Client: The target is a helix-turn-helix DNA-binding domain protein from Caudoviricetes, the tailed phages. These are the starting sequences.
Target: MEDQRVFIMPRRAEGPAGLTTALRQAMDDKEVGVWRLKAACGVSHQTLANLAKGVGGVELKKAERIAAALGVPVGSLFVHKDGAELVGS
Starting binder, 87 residues: SGPPPLDFSGPRELIDLADFMKLLNPAVDADELKALVKAGDYKGYAKKLVDAVDAIVAAAGGSEDSDDEDLRDLINAKKAAEEYLAS

The two are predicted to dock like this:
């Protein structure tokens, strides 16, 4: 419970050019690139770029910082590794 | 129009990187970098990016093996710029 790490995965989405992520769509909608998002949330450029492509995952605290920087709910951008909806925002 | 942006995907990433470098080192001329992007002068941008990253790394006392994620990210960006300039 206390030491359990929960990897949070990027939510998939359909875009004009095919499959993408909700994170990529939110970044495009807000006109926020990866370098600017990094400056706002303190997550590495490589991690953010990969998440926007649907690659990898992050711990909940980082997912919450990313969502807060974009002004959207964390559940709109991320899901649990097994696909379950996130609890607590 | 120019070649594809470095490995950063599009002009927005280059604009945001200029702002990020200025945040870390106020001596970086972000407006000049942005003007180069607007003009499509990606070689000019890449040359100035290399200089800006070198200055930031030197000021931090770091090396190419830095554990600082900001410096590591910038060193990777410099590497991509150097590859672009050599192509």
């Amino acid at each position: 419970m206390e030491d359990q790490r929960v990897f949070i995965m990027p939510r998939r989405a359909e875009g004009p050019a095919g499959l993408t992520t909700a994170l990529r769509q939110a970044m495009d909608d807000k006109e926020v690139g990866v370098w600017r998002l990094k400056a706002a949330c303190g997550v590495s450029h490589q991690t953010l770029a990969n998440l926007a492509k649907g690659v990898g995952g992050v711990e909940l605290k980082k997912a919450e910082r990313i969502a807060a920087a974009l002004g959207v709910p964390v559940g709109s951008l991320f899901v649990h590794k097994d696909g379950a909806e996130l609890v607590g925002s | 129009s120019g070649p594809p942006p470095l490995d950063f995907s599009g002009p927005r990433e280059l604009i945001d990187l200029a702002d990020f470098m200025k945040l870390l080192n106020p001596a970086v001329d972000a407006d000049e970098l942005k003007a180069l992007v607007k003009a499509g002068d990606y070689k000019g941008y890449a040359k100035k990016l290399v200089d800006a990253v070198d200055a930031i790394v030197a000021a931090a006392g770091g090396s190419e093996d830095s554990d600082d994620e900001d410096l590591r990210d910038l060193i990777n960006a410099k590497k991509a710029a150097e590859e672009y300039l050599a192509s």
How does the binder sit?

Consultant: It lays two helices against the target's V34–A39 helix and the loops on either side. From binder helix 1, the side chains of E13 and D16 hydrogen-bond to target backbone, E13 at V34 and W35 and D16 at G33. L17 and F20 pack on target W35, and R12 forms a salt bridge with target D28, though target R24 is close by with the same charge. From binder helix 4, D70 and D73 both pair with target K38, D73 also hydrogen-bonds to the backbone of H45, E69 packs on S44, and L74 and A77 rest on W35. Structures and outcomes alike are computed; no measured affinity backs any of them.

Client: The first trial is E13D/D16H. E13 packs on target G33, V34 and W35 besides its backbone hydrogen bonds, and D16 packs on R36 as well as bonding to G33. For predicted binding, is the variant an upgrade or a downgrade on the parent, here the starting design?

Consultant: A downgrade, by a plain margin, so the parent stays. The model finds no dependable placement for the variant, so there are no new contacts to read. One possible reason is that D16H removes a negative charge beside target R36, but the pair can't be separated here.

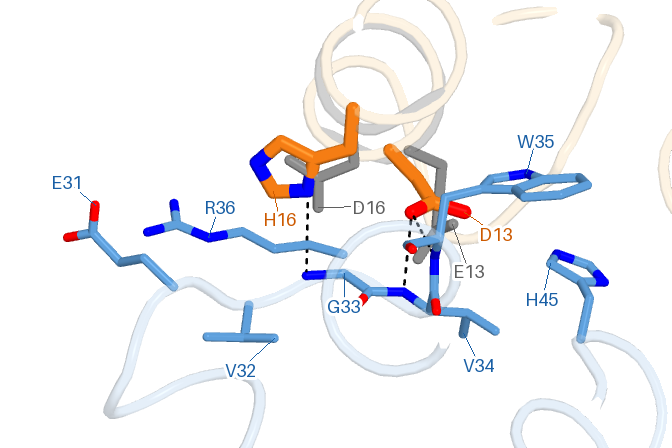
Close-up of E13D/D16H, old side chains gray and new ones orange, with target residues E31, V32, G33, V34, W35, R36 and H45 in blue. The close-ups each come from a single predicted structure, whose polar contacts are dashed; the text follows the consensus of the predictions, so the two can differ.

Client: Next, E13L/A77V on the same parent. E13 has the contacts just described, and A77 packs on target W35. Is the pair predicted to be harmful or helpful to the complex?

Consultant: Harmful, and by a large margin; the parent is unchanged. Again the predicted pose can't be trusted. Leucine can't make the side-chain hydrogen bonds that E13 gives to the V34 and W35 backbone, which probably matters, though A77V may share the blame.

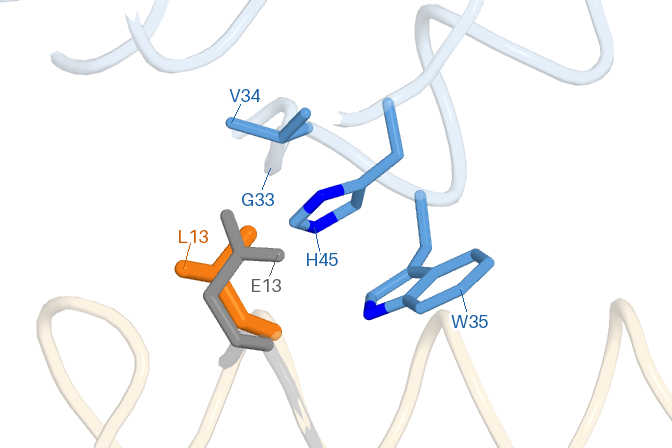
Close-up of E13L laid onto the earlier design's pose, with target residues G33, V34, W35 and H45.

Client: Now F8S/L24K. F8 is in a loop and L24 in helix 1, and neither has a steady contact with the target. Would this be a predicted gain or loss for binding?

Consultant: A gain, and a large one, so F8S/L24K is carried forward as the new parent. S8 and K24 don't touch the target steadily either, so the contacts don't explain the result. Both edits swap a greasy side chain for a polar one, which may suit the binder itself, but that is a guess, and nothing shows which edit matters.

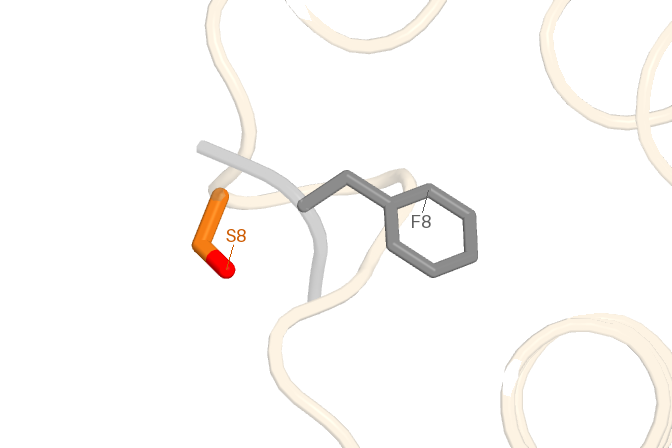
Close-up of F8S, the old binder laid onto the new pose, with no target residue close enough to be drawn.

Client: On that parent, D16Y/D73N. D16 bonds to the G33 backbone and packs on R36. D73 has its salt bridge with target K38, its hydrogen bond to the H45 backbone, and packing on W35, K38, S44 and H45. Would this be a step backward in predicted binding?

Consultant: Yes, binding is predicted to worsen greatly, and the parent stays. No reliable interface emerges for Y16 or N73. Both edits delete a negative charge near a positive target residue, R36 for one and K38 for the other, which is a likely but shared cause.

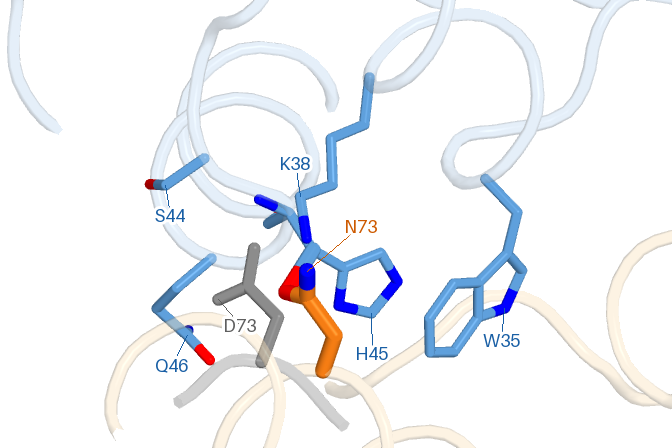
Close-up of D73N with target residues W35, K38, S44, H45 and Q46.

Client: R12K/D70R, then. In this parent R12 has its salt bridge with target E31 and packs on it, with R36 nearby carrying the same charge. D70 packs on K38 and pairs with it. Does the edit hurt predicted binding?

Consultant: Yes, it hurts badly, and the parent holds. K12 pairs with target D28 instead, while R70 has only a faint contact with K38. D16 picks up backbone bonds to W35 and R36, but F20 and D73 lose their packing on K38, and D73 loses its bond to the H45 backbone. Placing R70's positive charge near K38 probably contributes, though R12K came along with it.

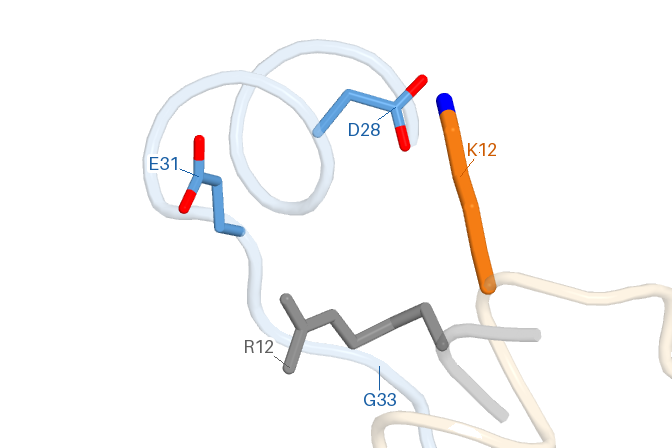
Close-up of R12K with target residues D28, E31 and G33.

Client: What about R12E/E69Q? R12 is on E31 as before, and E69 only grazes target K38, G42 and S44. Can this variant out-bind the parent in the predictions?

Consultant: No, it falls far short, and the parent stays. E12 finds no steady partner, while Q69 packs on S44. E13 gains a salt bridge with target R24 but loses its packing on G33, and D70 no longer packs on K38. Reversing the charge opposite E31 is a plausible cause, but the pair leaves that unproven.

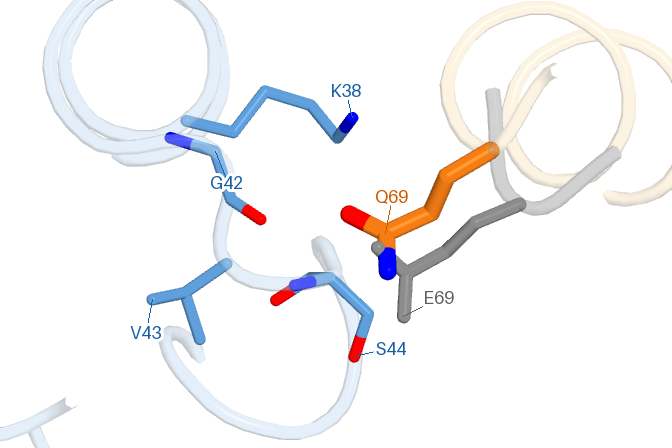
Close-up of E69Q with target residues K38, G42, V43 and S44.

Client: D16H alone, with D16 still bonded to the G33 backbone and packed on R36. Is it a predicted upgrade or downgrade?

Consultant: A downgrade, and a large one; D16 stays. H16 keeps the G33 bond and the R36 packing, and even adds a hydrogen bond to R36, so a count of contacts would mislead. What it gives up is the acid's negative charge next to a positive residue, which is the likeliest reason.

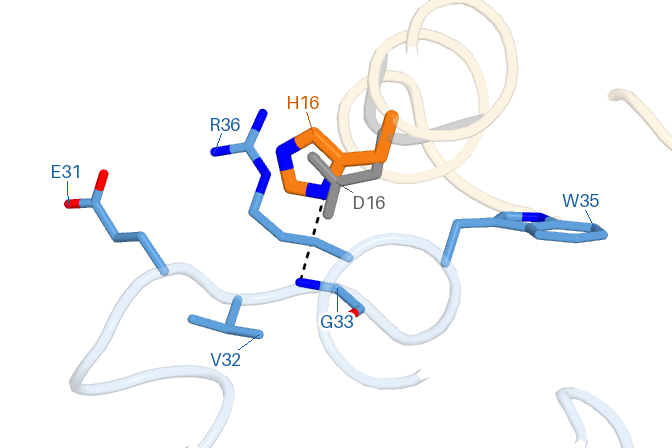
Close-up of D16H with target residues E31, V32, G33, W35 and R36.

Client: And E69Q alone, where E69 barely reaches K38, G42 and S44? Is it predicted to be harmful or helpful?

Consultant: Helpful, by a plain margin, so E69Q joins F8S/L24K in the parent. Q69 hydrogen-bonds to target K38 and to the S44 backbone, and packs on S44. A neutral, polar side chain seems to settle better here than the acid did. It also suggests that R12E, not E69Q, was the weak half of the earlier pair.

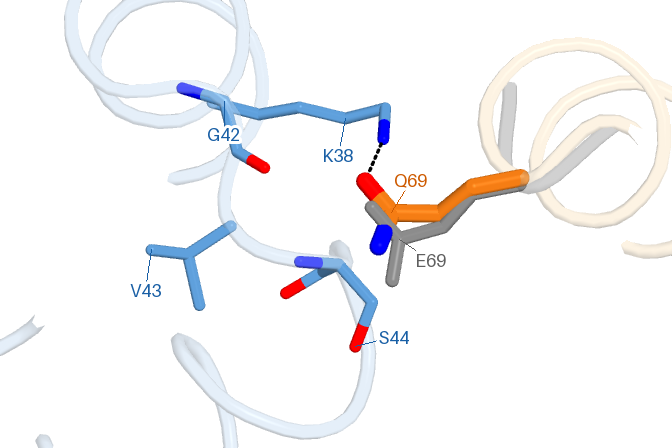
Close-up of E69Q on its own with target residues K38, G42, V43 and S44.

Client: With Q69 in place, D16 also packs on W35, alongside R36 and the G33 bond. Would D16H be a predicted gain or loss now?

Consultant: A loss, again a large one, and the parent is kept. This time the model offers no pose worth reading. The same inference holds: histidine does not replace the negative charge near R36.

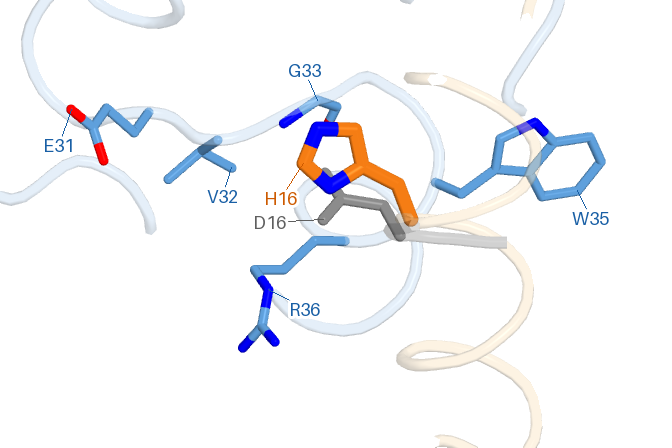
Close-up of D16H in the Q69 background with target residues E31, V32, G33, W35 and R36.

Client: P3K/E13D. P3 is a loop residue with no steady target contact; E13 packs on G33 and V34 and bonds to the V34 and W35 backbone. Would it be a step backward in the predictions?

Consultant: Yes, binding is predicted to be plainly worse, so neither edit is kept. K3 touches nothing steadily. D13 keeps E13's contacts and adds packing on W35 and a hydrogen bond to H45, so the contacts don't explain the drop.

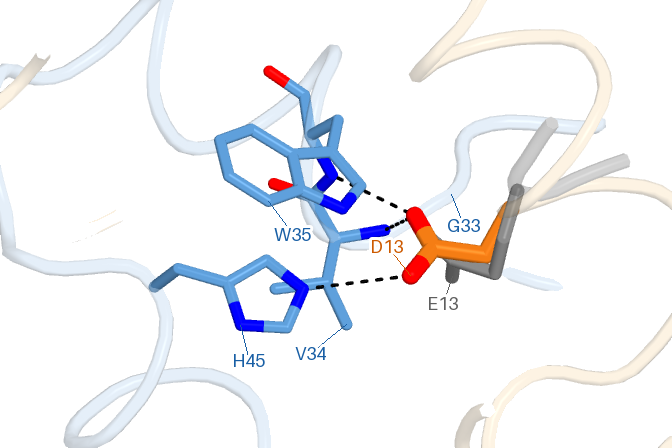
Close-up of E13D, from the pair with P3K, with target residues G33, V34, W35 and H45.

Client: Then E13D by itself, from the same E13 contacts. Does it hurt predicted binding?

Consultant: Yes, by a plain margin, and E13 stays. D13 still bonds to the V34 and W35 backbone and packs on both residues, but not on G33. Aspartate is shorter than glutamate and may fit less well, though the contacts give only weak support for that.

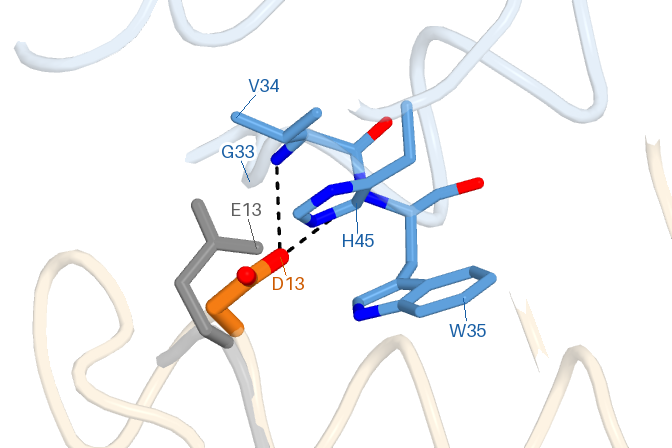
Close-up of E13D alone with target residues G33, V34, W35 and H45.

Client: E13D/D16H again, now with Q69 present and D16 touching G33, W35 and R36. Can it out-bind the parent in the predictions?

Consultant: No, it falls plainly short, and the parent stands. D13 keeps its backbone bonds; H16 bonds to G33 and R36 and packs on V32 and R36, no longer on W35. Binder D19 gains a salt bridge with R36, which may partly make up for the charge lost at position 16. That could be why the predicted drop is smaller than for D16H alone, but it is tentative.

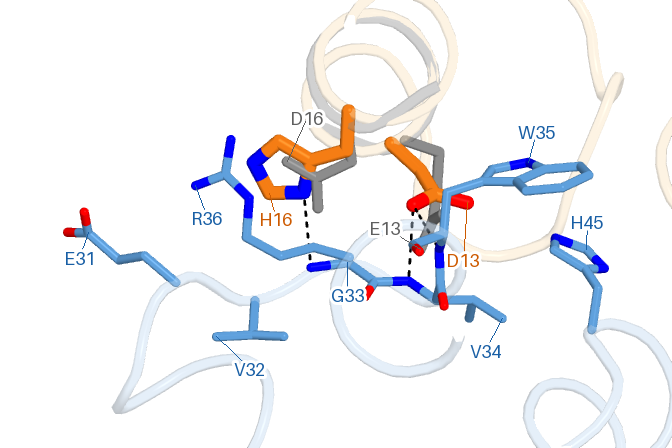
Close-up of E13D/D16H in the Q69 background with target residues E31, V32, G33, V34, W35, R36 and H45.

Client: R12K/F20D. R12 has its salt bridge with E31, and F20 packs on W35, K38 and A39. Is this a predicted upgrade or downgrade?

Consultant: A downgrade, and a large one; the parent is unchanged. Neither new residue can be placed with confidence. A small charged side chain is a poor substitute for an aromatic ring against W35, so F20D is a likely contributor, but R12K is not cleared.

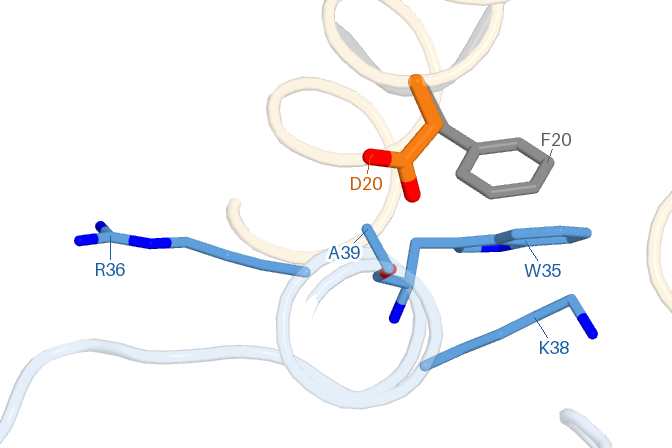
Close-up of F20D laid onto the earlier design's pose, with target residues W35, R36, K38 and A39.

Client: D16H/E64P. D16 is as before, and E64 is a loop residue without steady target contact. Is it predicted to be harmful or helpful?

Consultant: Harmful, by a large margin, so the parent remains. H16 bonds to the G33 backbone and to R36 and packs on V32 and R36, while P64 touches nothing steadily. The result matches D16H alone, so the lost charge is again the simplest reading, though E64P could add to it.

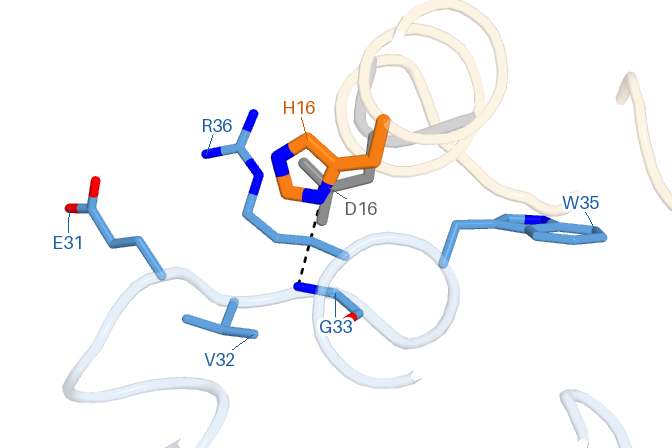
Close-up of D16H, from the pair with E64P, with target residues E31, V32, G33, W35 and R36.

Client: D16H/L23K, where L23 just brushes target A39. Would it be a predicted gain or loss?

Consultant: A loss, and a large one; the parent holds. The predicted arrangement is too uncertain to give contacts. D16H lowers predicted binding on its own, so it probably accounts for much of this, and L23K's share is unknown.

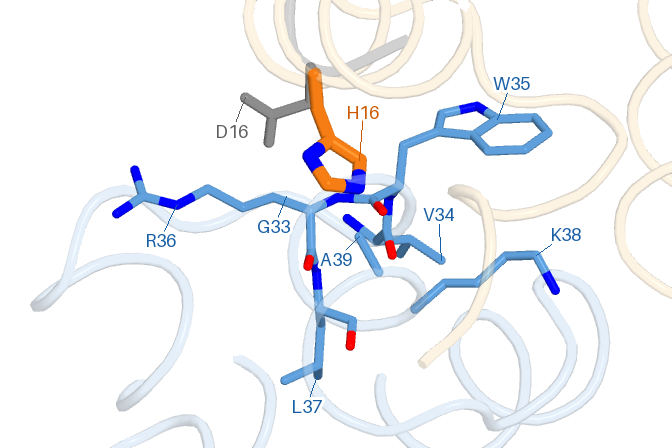
Close-up of D16H laid onto the earlier design's pose, with target residues G33, V34, W35, R36, L37, K38 and A39.

Client: L23A/D73E. L23 still only brushes A39; D73 packs on W35, K38 and H45, pairs with K38 and bonds to the H45 backbone. Would this be a step backward in the predictions?

Consultant: No, more like standing still: predicted binding is about the same, and the parent is kept. A23 has no steady contact. E73 keeps the K38 salt bridge and the H45 backbone bond and adds one to the Q46 backbone, while A77 loses its packing on W35. Keeping the acid's charge probably explains why so little changes.

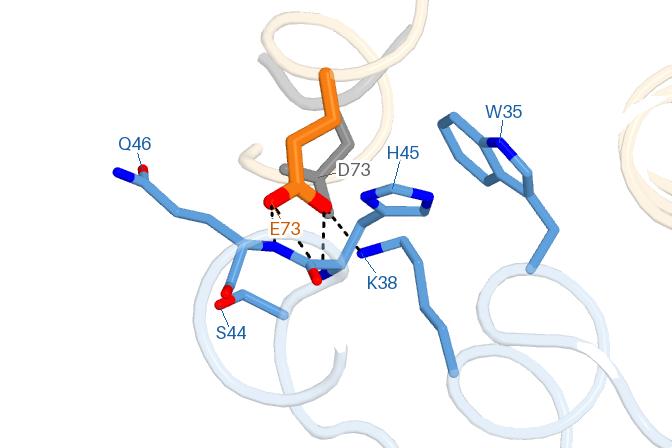
Close-up of D73E with target residues W35, K38, S44, H45 and Q46.

Client: E13I/Q69H. E13 bonds to the V34 and W35 backbone; Q69 bonds to K38 and the S44 backbone and packs on S44. Does the pair hurt predicted binding?

Consultant: Yes, severely, and the parent stays. No trustworthy pose comes out. Isoleucine has no polar group to replace E13's backbone bonds, a likely factor, but Q69H is not tested apart from it.

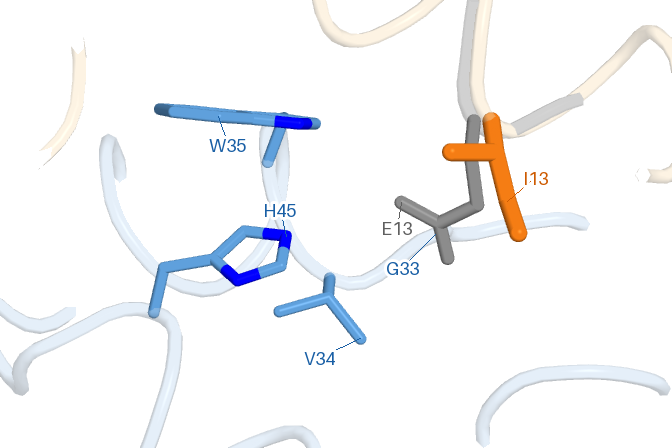
Close-up of E13I laid onto the earlier design's pose, with target residues G33, V34, W35 and H45.

Client: R12S/D16P. R12 pairs with E31; D16 bonds to G33 and packs on W35 and R36. Can it out-bind the parent in the predictions?

Consultant: No, it falls far short, and the parent is unchanged. The interface can't be modelled with confidence. Both edits remove a charge, and proline tends to disrupt a helix, so either could be responsible.

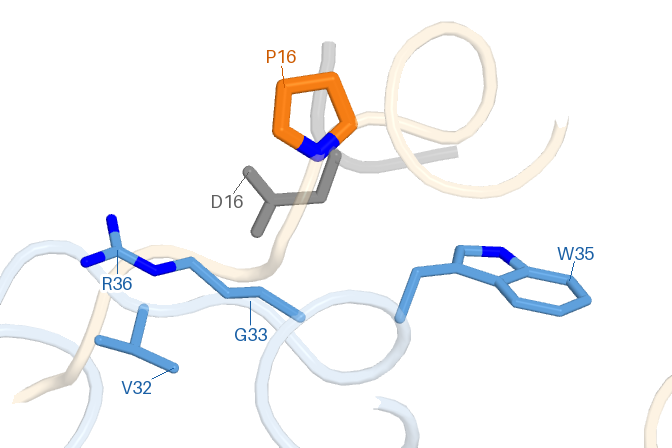
Close-up of D16P laid onto the earlier design's pose, with target residues V32, G33, W35 and R36.

Client: And E13L alone, starting from E13's packing on G33 and V34 and its bonds to the V34 and W35 backbone. Is it a predicted upgrade or downgrade?

Consultant: A downgrade, and a large one, so E13 remains. L13 has no pose to rely on. With no second edit to blame, the likely reason is that a greasy side chain cannot make those backbone hydrogen bonds.

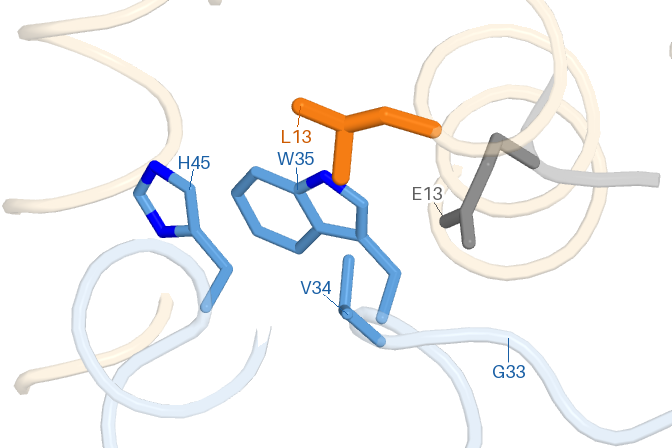
Close-up of E13L alone with target residues G33, V34, W35 and H45.

Client: So which design is best overall?

Consultant: The current parent, which is the starting design plus F8S, L24K and E69Q. It is predicted to bind far better than the start.
Final binder: SGPPPLDSSGPRELIDLADFMKLKNPAVDADELKALVKAGDYKGYAKKLVDAVDAIVAAAGGSEDSDDQDLRDLINAKKAAEEYLAS

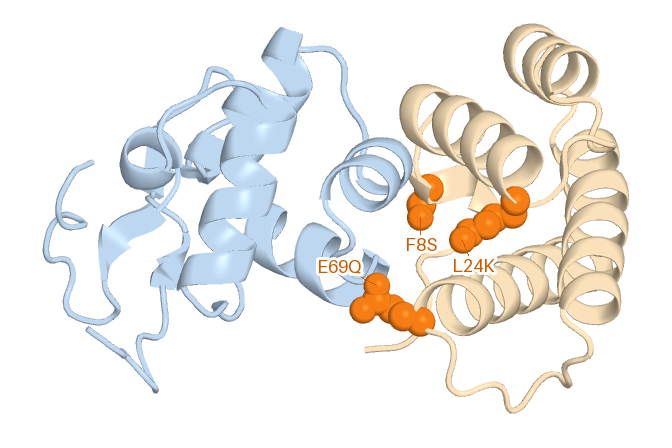
The whole final complex, target pale blue and binder pale orange, with the side chains that differ from the start as orange spheres.

Client: What does this target want from a binder?

Consultant: The predictions favor acids at three binder positions. Position 13 wants glutamate, for the V34 and W35 backbone: aspartate alone is plainly worse and leucine alone far worse. Position 16 wants aspartate, near G33 and R36; histidine alone fails twice, even when it keeps its hydrogen bonds. Position 73 wants an acid for K38 and H45: glutamate roughly holds level alongside L23A, while asparagine appears only in a losing pair.

Position 69 favors glutamine, a neutral polar side chain that reaches K38 and S44. Around W35 the binder offers L17, F20, L74 and A77. Keeping that surface greasy looks sensible, but L17 and L74 are never varied, and F20D and A77V are tested only in pairs. Arginine at 12, facing E31, and aspartate at 70, facing K38, also look worth keeping, with the same caution about paired edits.

What to avoid is a greasy residue at 13, loss of the negative charge at 16, and probably a positive charge facing K38 or proline within helix 1. Finally, F8S/L24K shows that edits away from the interface can matter a great deal in the predictions, even when the contacts can't say why.